Client: The target is the transcriptional repressor NrdR from Rickettsiales, possibly just one domain of it.

Target sequence: MKCPFCQSANISVKDSRETDNGRTIRRRRHCLSCKGRFTTFERIQTRKLFVVKRSGTKRPFDSSKILNSITTALRKRNFTSDQIDELTNKITLKIESSINKEIPSRTIGKLIMQELAKIDQVAYIRFASVYKDFATAQDFAKFISKIKK

Starting minibinder: SDEDKERFAALLFDYLRSDDGRKKIFKEIEKKFGGSEEFKNLYNIFRILNDDDDFEIDLKEIKRAAYDAFD

Here is the predicted structure of the unmutated complex.
Amino acid sequence: MKCPFCQSANISVKDSRETDNGRTIRRRRHCLSCKGRFTTFERIQTRKLFVVKRSGTKRPFDSSKILNSITTALRKRNFTSDQIDELTNKITLKIESSINKEIPSRTIGKLIMQELAKIDQVAYIRFASVYKDFATAQDFAKFISKIKK
Amino acid sequence: SDEDKERFAALLFDYLRSDDGRKKIFKEIEKKFGGSEEFKNLYNIFRILNDDDDFEIDLKEIKRAAYDAFD
């Protein structure tokens, strides 16, 4: 493993903890050369997973796309990069823990919305309004009627 | 009232779909619903969206990121 800041291989592990009911190992790492600190998540990879797009096209699952979506949705919402990485890992684990070798893209969007709704209603509404692509004001009215007052 | 709920939802829907007129649409929302206790939470969420220029820019970027990831 190389430091993401200086590319040194001189990395120590400062802390290791099992998270997500033992399904993830979270490690706090320290570069001894540049003193940079970073966190890694280890998960069991059991099989190749594919995302089925709305068009029917299949593409390999890529967790970096989830990270990008969450980062954009939480932009300027007072969340640290560590919090965003942990949320991304939580969603990725749910997707990778499925028995199915294929997952519809709309299921991934639903998972992201479920987690955003727990942590930030502004980010939730922003993401849902783009992702659900409401066709009518009536459909949108039904969606917002479910939002906690 | 149910009529007020439908009117509020329609204005919020127009707000989200607009590219150029969001500030004008939100002034109408503020005028009609800005002091409402019934819609206080939803109004405040959309006020935050409207007041933060970086979040307004992000609607198009969220759409692009979602389509890159899922469509």
């Amino acid at each position: 493993m190389k430091c993401p800041f200086c590319q040194s291989a001189n990395i120590s592990v400062k802390d290791s903890r099992e998270t997500d009911n033992g399904r993830t190992i979270r490690r706090r790492r320290h570069c001894l050369s540049c003193k940079g600190r970073f966190t890694t998540f280890e998960r069991i990879q059991t099989r190749k997973l594919f995302v089925v797009k709305r068009s029917g096209t299949k593409r390999p699952f890529d967790s970096s796309k989830i990270l990008n979506s969450i980062t954009t949705a939480l932009r300027k919402r007072n969340f640290t990069s560590d919090q965003i990485d942990e949320l991304t890992n939580k969603i990725t684990l749910k997707i990778e823990s499925s028995i199915n070798k294929e997952i519809p893209s709309r299921t991934i969007g639903k998972l992201i919305m479920q987690e955003l709704a727990k942590i930030d209603q502004v980010a939730y509404i922003r993401f849902a309004s783009v992702y659900k692509d409401f066709a009518t004001a009536q459909d949108f009215a039904k969606f917002i009627s479910k939002i906690k007052k | 009232s149910d009529e007020d709920k439908e009117r509020f939802a329609a204005l919020l829907f127009d707000y989200l779909r607009s590219d150029d007129g969001r500030k004008k649409i939100f002034k109408e929302i503020e005028k009609k619903f800005g002091g409402s206790e019934e819609f206080k939470n939803l109004y405040n969420i959309f006020r935050i969206l409207n007041d933060d220029d970086d979040f307004e820019i992000d609607l198009k970027e969220i759409k692009r990121a979602a389509y890159d990831a899922f469509d």

Consultant: All structures and binding effects here are computed, with no experimental measurement behind them.

Client: What does F70Y+D71Q do? The binder's Phe70 rests against target Ser105, Ile108, Ile112 and Tyr131, and its Asp71 forms a salt bridge with target Arg54.

Consultant: The pair is expected to reduce affinity, so the starting design remains the template, the best design so far. No reliable bound structure emerges. Glutamine lacks the charge for that salt bridge, but either edit could be responsible.

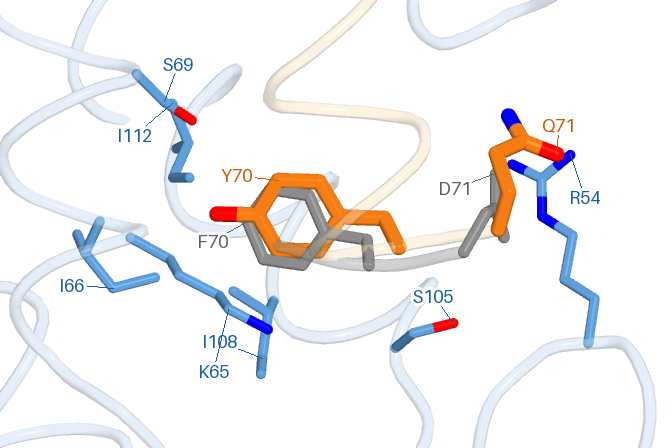
F70Y+D71Q near target Arg54, Ser105 and Ile108, with old side chains gray, new ones orange and target residues blue. Here and below, any dashes link polar atoms that lie close in one sampled model; some don't hold up in repeat predictions, and the text doesn't count them.

Client: And F39M+A66V? The binder's Phe39 has no lasting target contact, and its Ala66 just grazes target Ser69.

Consultant: This candidate is expected to reduce affinity sharply, and its placement is uncertain. The old contacts don't explain that, though valine's branched side chain is less suited to a helix than alanine's.

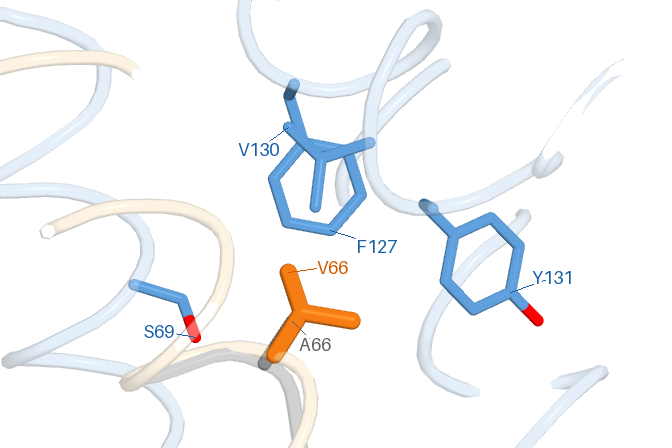
A66V near target Ser69, Phe127 and Tyr131.

Client: What about D54Q+D58E? The binder's Asp54 forms a salt bridge with target Lys76, and its Asp58 with target Arg75 and Arg126.

Consultant: A large reduction in affinity is expected, with no dependable pose. One acid loses its charge and the other grows longer, which may spoil the match to this basic patch.

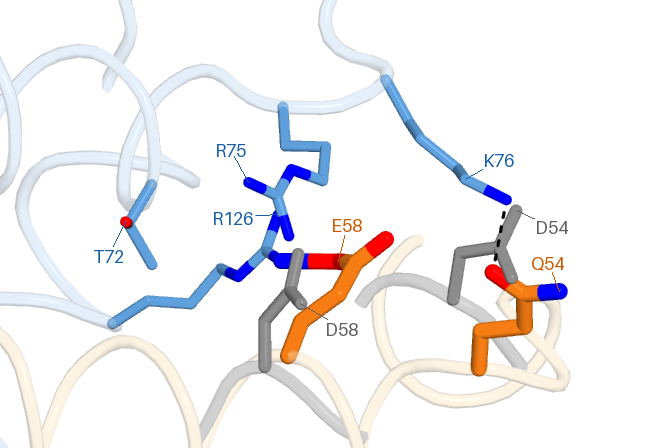
D54Q+D58E near target Arg75, Lys76 and Arg126.

Client: In L16K+N41K, the binder's Leu16 lies against target Ser129 and Phe140, while its Asn41 hydrogen-bonds to target Gln121 and the Lys148 backbone. How does that fare?

Consultant: It is expected to reduce affinity greatly. The arrangement is unresolved, but one lysine would put charge against an aromatic ring, and the other would approach the target's own lysines.

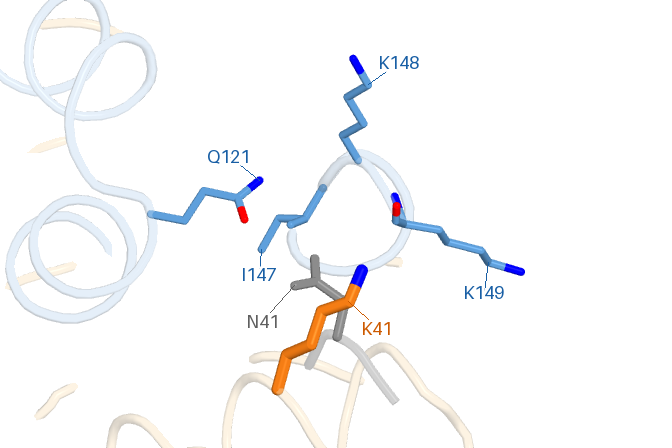
N41K, laid onto the template's pose, near target Gln121, Lys148 and Lys149.

Client: How about E61Q+A66L? The binder's Glu61 makes a salt bridge with target Arg75, and its Ala66 brushes target Ser69.

Consultant: Affinity is expected to stay about the same, and the template stands. Leu66 reaches target Phe127, Val130 and Tyr131, and binder Leu59 meets target Val130. However, Gln61 only skims target Thr72 and Arg75, while binder Leu49 and Ala69 lose target Arg126 and Lys53, respectively. New hydrophobic packing may offset the losses.

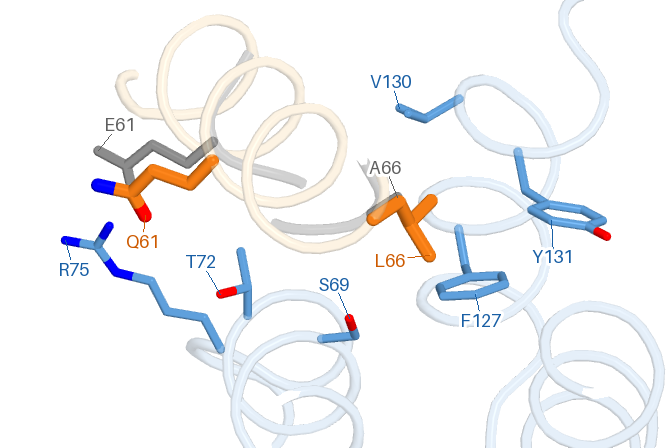
E61Q+A66L near target Arg75, Phe127, Val130 and Tyr131.

Client: What happens with I48N+F70Y? Ile48, in the binder's third helix, covers target Val122, and binder Phe70 sits by target Ile108 and Ile112.

Consultant: Together they are expected to reduce affinity, and no convincing complex forms. Polar asparagine is probably a poor cover for valine, though the tyrosine's share is unknown.

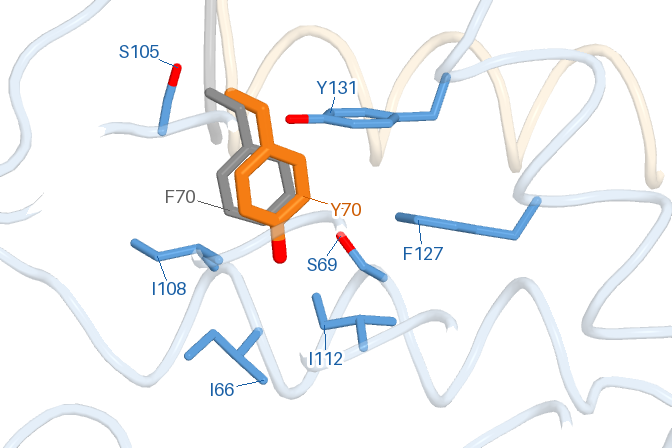
F70Y near target Ile108, Ile112 and Tyr131.

Client: And E38F+D54E? Both are in binder loops, where Glu38 has no steady target partner and Asp54 pairs with target Lys76.

Consultant: Expect a steep reduction in affinity, with the binding mode unclear. Glutamate keeps the charge, so its extra length, or an exposed phenylalanine at position 38, may be the difficulty.

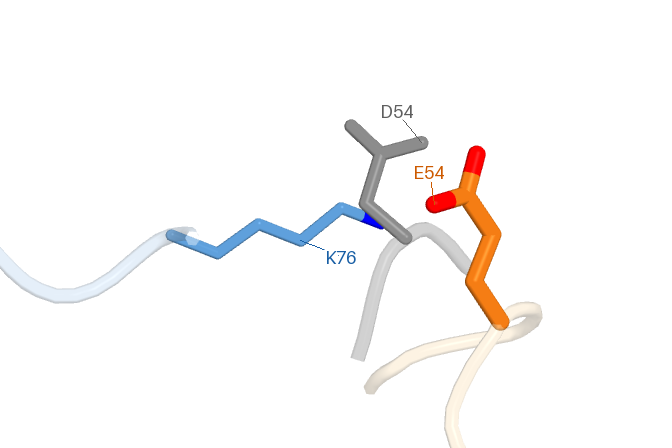
D54E beside target Lys76.

Client: What of F55Q+A65L, in the binder's fourth helix? Phe55 is only just in reach of target Arg126, and Ala65 of target Ser69.

Consultant: The pair is expected to reduce affinity considerably and yields no trustworthy pose. Such faint contacts don't account for it; perhaps Phe55 supports the binder's own fold.

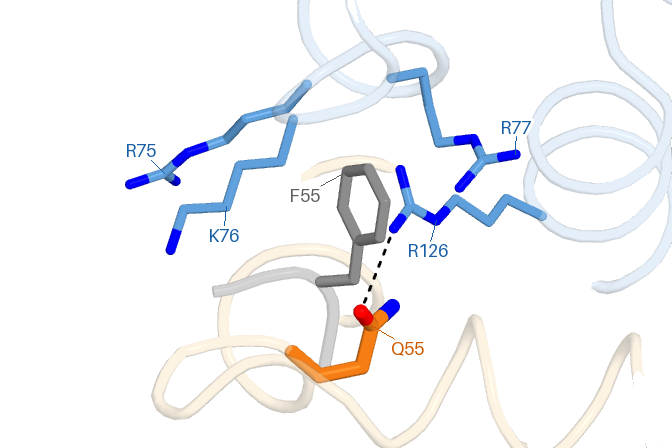
F55Q near target Arg75, Lys76 and Arg126.

Client: F13Y+L16K alters the binder's first helix. Phe13 nestles among target Phe134, Thr136, Ala137 and Phe140, and Leu16 also meets Phe140. What is predicted?

Consultant: The edits are expected to reduce affinity greatly, leaving the placement in doubt. Both add polarity to a largely hydrophobic contact, and burying a hydroxyl or a charge without a partner is probably costly.

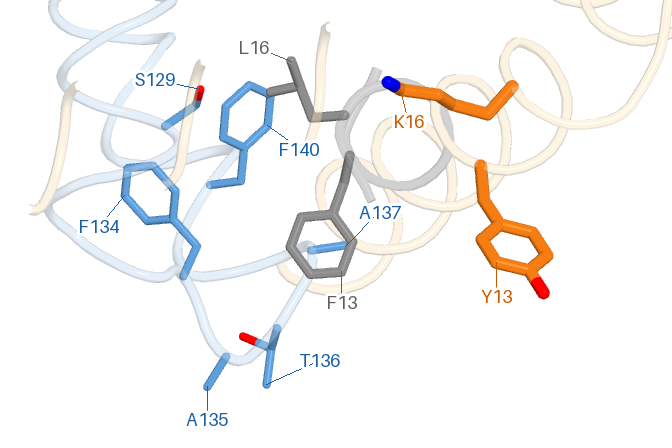
F13Y+L16K, laid onto the template's pose, near target Phe134, Ala137 and Phe140.

Client: And L42M+I45T? The binder's Leu42 touches target Ile144 and Ile147, and its Ile45 touches target Gln121, Val122 and Ile125.

Consultant: Reduced affinity is expected, without a settled structure. Threonine is smaller and more polar than isoleucine, and methionine more flexible than leucine, so either might loosen this nonpolar packing.

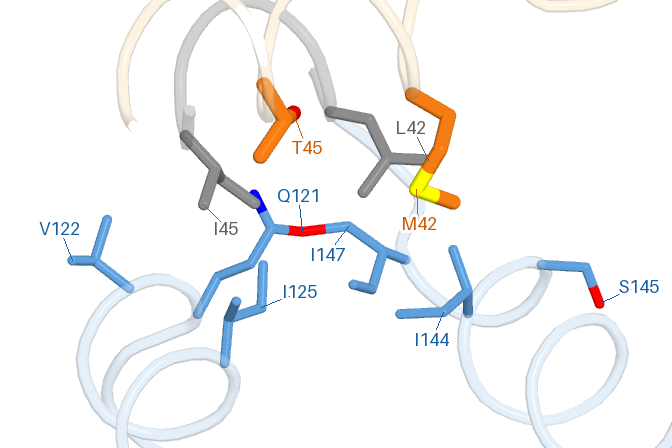
L42M+I45T near target Val122, Ile125, Ile144 and Ile147.

Client: What about I48G+L49M? The binder's Ile48 and Leu49 both lean on target Val122, and Leu49 also on target Arg126.

Consultant: This too is expected to reduce affinity, with no clear pose. Glycine removes a side chain and tends to destabilize helices, a plausible cause that can't be separated from the methionine's effect.

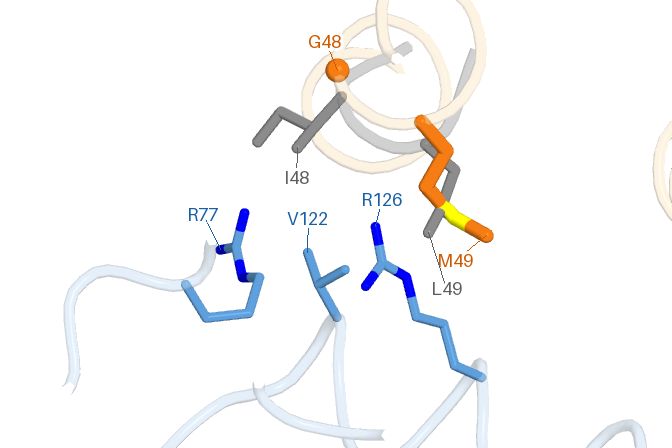
I48G+L49M near target Val122 and Arg126.

Client: How does L49E+D58N compare? The binder's Leu49 contacts target Val122 and Arg126, and its Asp58 pairs with target Arg75 and Arg126.

Consultant: Here a major reduction in affinity is expected, and the complex is poorly defined. The edits move negative charge away from an arginine pair and toward a valine, which probably suits neither site.

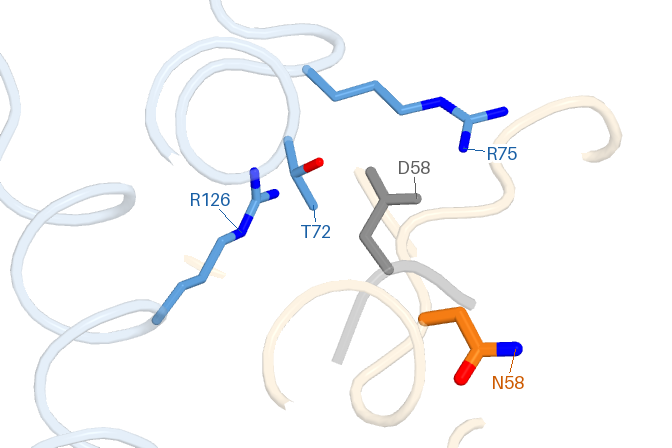
D58N near target Thr72, Arg75 and Arg126.

Client: And F55Q+F70M? The binder's Phe55 grazes target Arg126, while its Phe70 lies against target Ile108, Ile112 and Tyr131.

Consultant: They are expected to reduce affinity sharply, again without a reliable pose. Two aromatic rings go at once. Both candidates with F55Q fare similarly, which casts suspicion on it without isolating it.

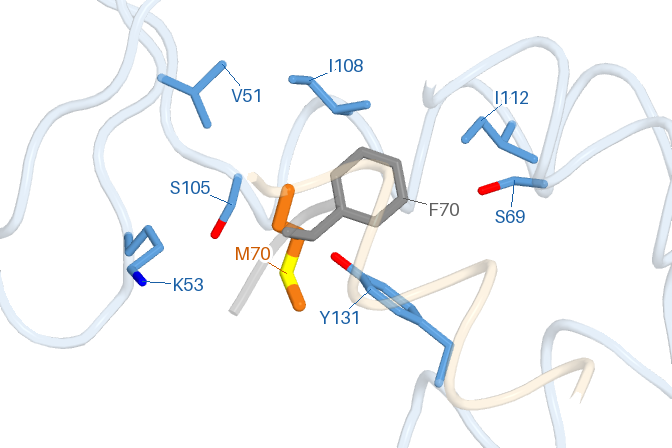
F70M near target Ile108, Ile112 and Tyr131.

Client: What does A65Q+A69Y do? The binder's Ala65 brushes target Ser69. Its Ala69 touches target Lys65 and makes a backbone hydrogen bond to target Lys53.

Consultant: This candidate is expected to enhance affinity and becomes the template. Gln65 hydrogen-bonds to target Thr72 and the Asn68 backbone, while Tyr69 lies along target Lys65 without the Lys53 bond. Binder Glu61 trades its salt bridge for contact with target Thr72, and binder Leu49 and Asp54 lose some packing. Glutamine's reach toward polar partners may help, but the edits share the credit.

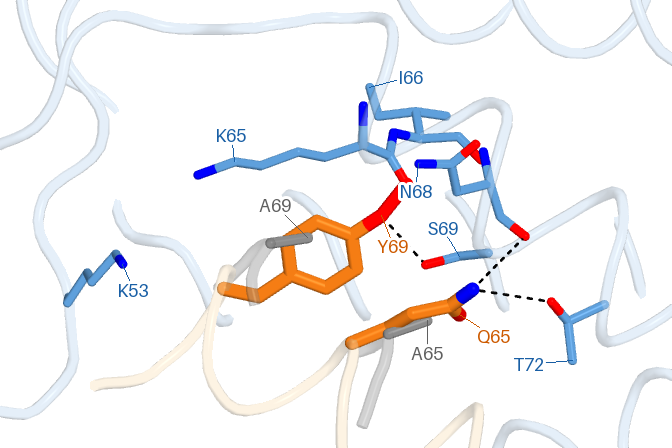
A65Q+A69Y near target Lys65, Asn68 and Thr72.

Client: On that template, what about L59M+F70Y? The binder's Leu59 touches target Val130, and its Phe70 now touches target Ser105 and Tyr131.

Consultant: The pair is expected to enhance affinity greatly, making it the new template. Met59 spans target Arg126 and Val130, and binder Ala9 picks up target Ile144. Tyr70 packs against target Ile108, Ile112 and Tyr131 and hydrogen-bonds to target Ser69 and the Lys65 backbone. That seems a good setting for a ring with a polar tip. Yet F70Y also appears in earlier candidates predicted to be weaker, so the accompanying edits or the changed template probably matter.

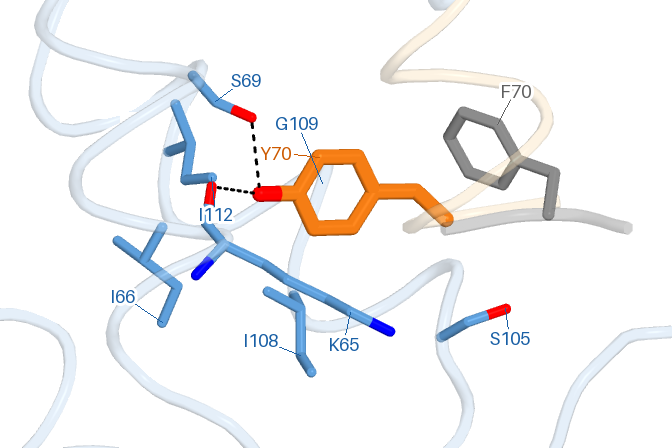
F70Y near target Lys65, Ser69, Ile108 and Ile112.

Client: And Y69E+Y70F? The binder's Tyr69 now contacts target Lys65 and Asn68, and its Tyr70 makes the contacts you just described.

Consultant: The edits are expected to reduce affinity, so both tyrosines stay. Glu69 has only a backbone hydrogen bond to target Lys53. Phe70 shifts to target Arg54 and Tyr131, and binder Met59 loses target Arg126. The hydroxyl may help seat the ring at position 70, though position 69 changes too.

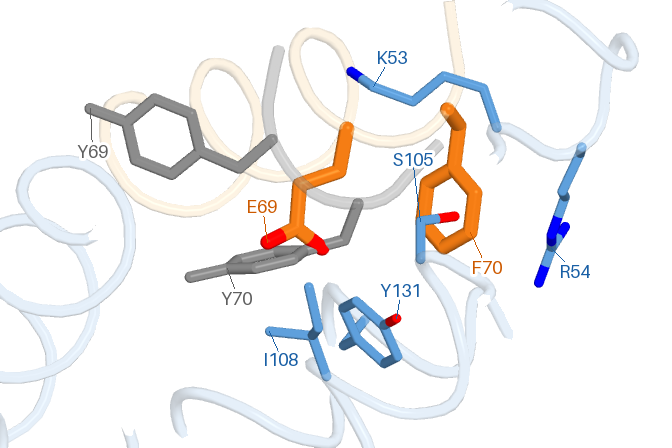
Y69E+Y70F, with the old binder laid onto the new pose, near target Lys53, Arg54 and Tyr131.

Client: What comes of L49Y+K63L? The binder's Leu49 rests on target Val122 and Arg126, and its Lys63 on target Val130.

Consultant: A large reduction in affinity is expected, and no firm pose emerges. The tyrosine's hydroxyl may lack a partner, or removing a surface lysine may hurt; the contacts can't decide.

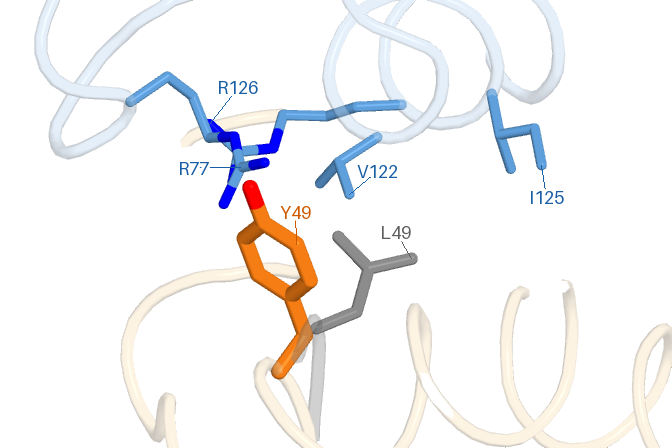
L49Y, laid onto the template's pose, near target Val122, Ile125 and Arg126.

Client: How about E38A+D54E? The binder's Glu38 lightly touches target Lys149, and its Asp54 pairs with target Lys76.

Consultant: This is expected to reduce affinity substantially. Glu54 nevertheless forms salt bridges with target Arg75 and Lys76, while Ala38 has no steady contact and binder Met59 loses target Val130. That hardly explains the size of the drop, though the longer acid might displace nearby packing.

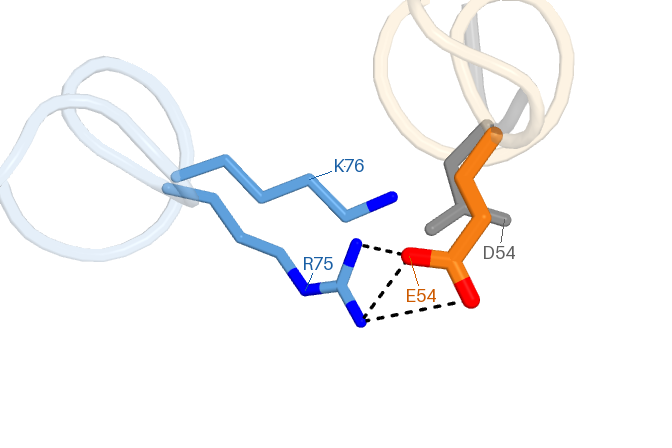
D54E near target Arg75 and Lys76.

Client: And L49F+D71N? The binder's Leu49 sits on target Val122 and Arg126, and its Asp71 shares a backbone hydrogen bond with target Arg54.

Consultant: These edits are expected to enhance affinity, and the candidate becomes the template. Phe49 keeps leucine's partners and adds target Ile125, whereas Asn71 merely grazes target Lys53. Binder Asp54 regains packing against target Lys76, and binder Ile45 loses target Gln121. A larger, wholly nonpolar ring plausibly fills this site better, although neither edit is tested alone.

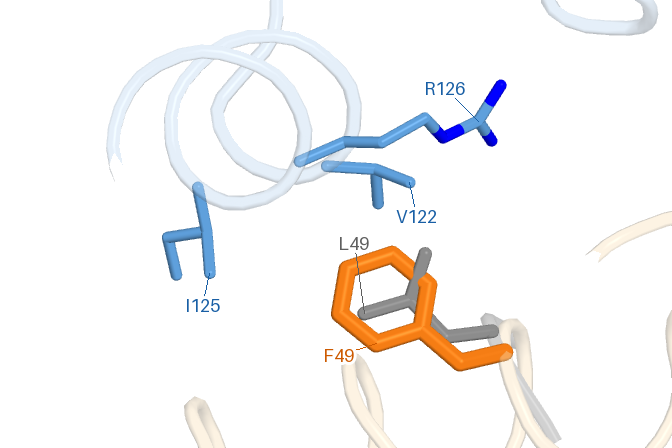
L49F near target Val122, Ile125 and Arg126.

Client: Which design is best overall?

Consultant: That one, carrying L49F+L59M+A65Q+A69Y+F70Y+D71N. It is expected to enhance affinity greatly over the start, and its interface is predicted with confidence.

Final sequence: SDEDKERFAALLFDYLRSDDGRKKIFKEIEKKFGGSEEFKNLYNIFRIFNDDDDFEIDMKEIKRQAYDYYN

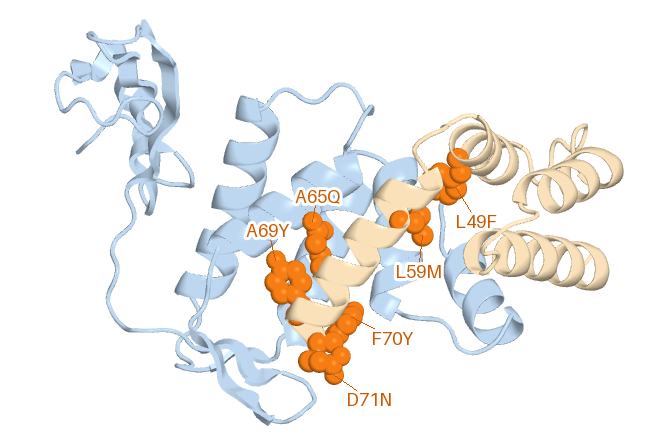
The whole final complex, with the target pale blue, the binder pale orange and side chains that differ from the start as orange spheres.

Client: So what does this target want from a binder?

Consultant: The predictions favor broad hydrophobic coverage. The binder's Leu12, Phe13 and Leu16 surround target Phe140, and its Leu42, Ile45, Phe46, Ile48 and Phe49 cover target Val122, Ile125, Ile144 and Ile147. Binder Met59 and Ile62 lie over target Arg126 and Val130.

At the edges, they favor aspartates at binder positions 54 and 58, facing target Arg75 and Lys76, and neutral hydrogen-bonding side chains at 41 and 65. Tyrosines at binder positions 69 and 70 are favored in combination with Gln65 and Met59.

They disfavor charged or polar replacements within the hydrophobic contacts, lengthening or neutralizing those aspartates, and replacing binder Phe55 with glutamine despite its faint contact. Because every candidate pairs its edits, each single-position preference remains an inference.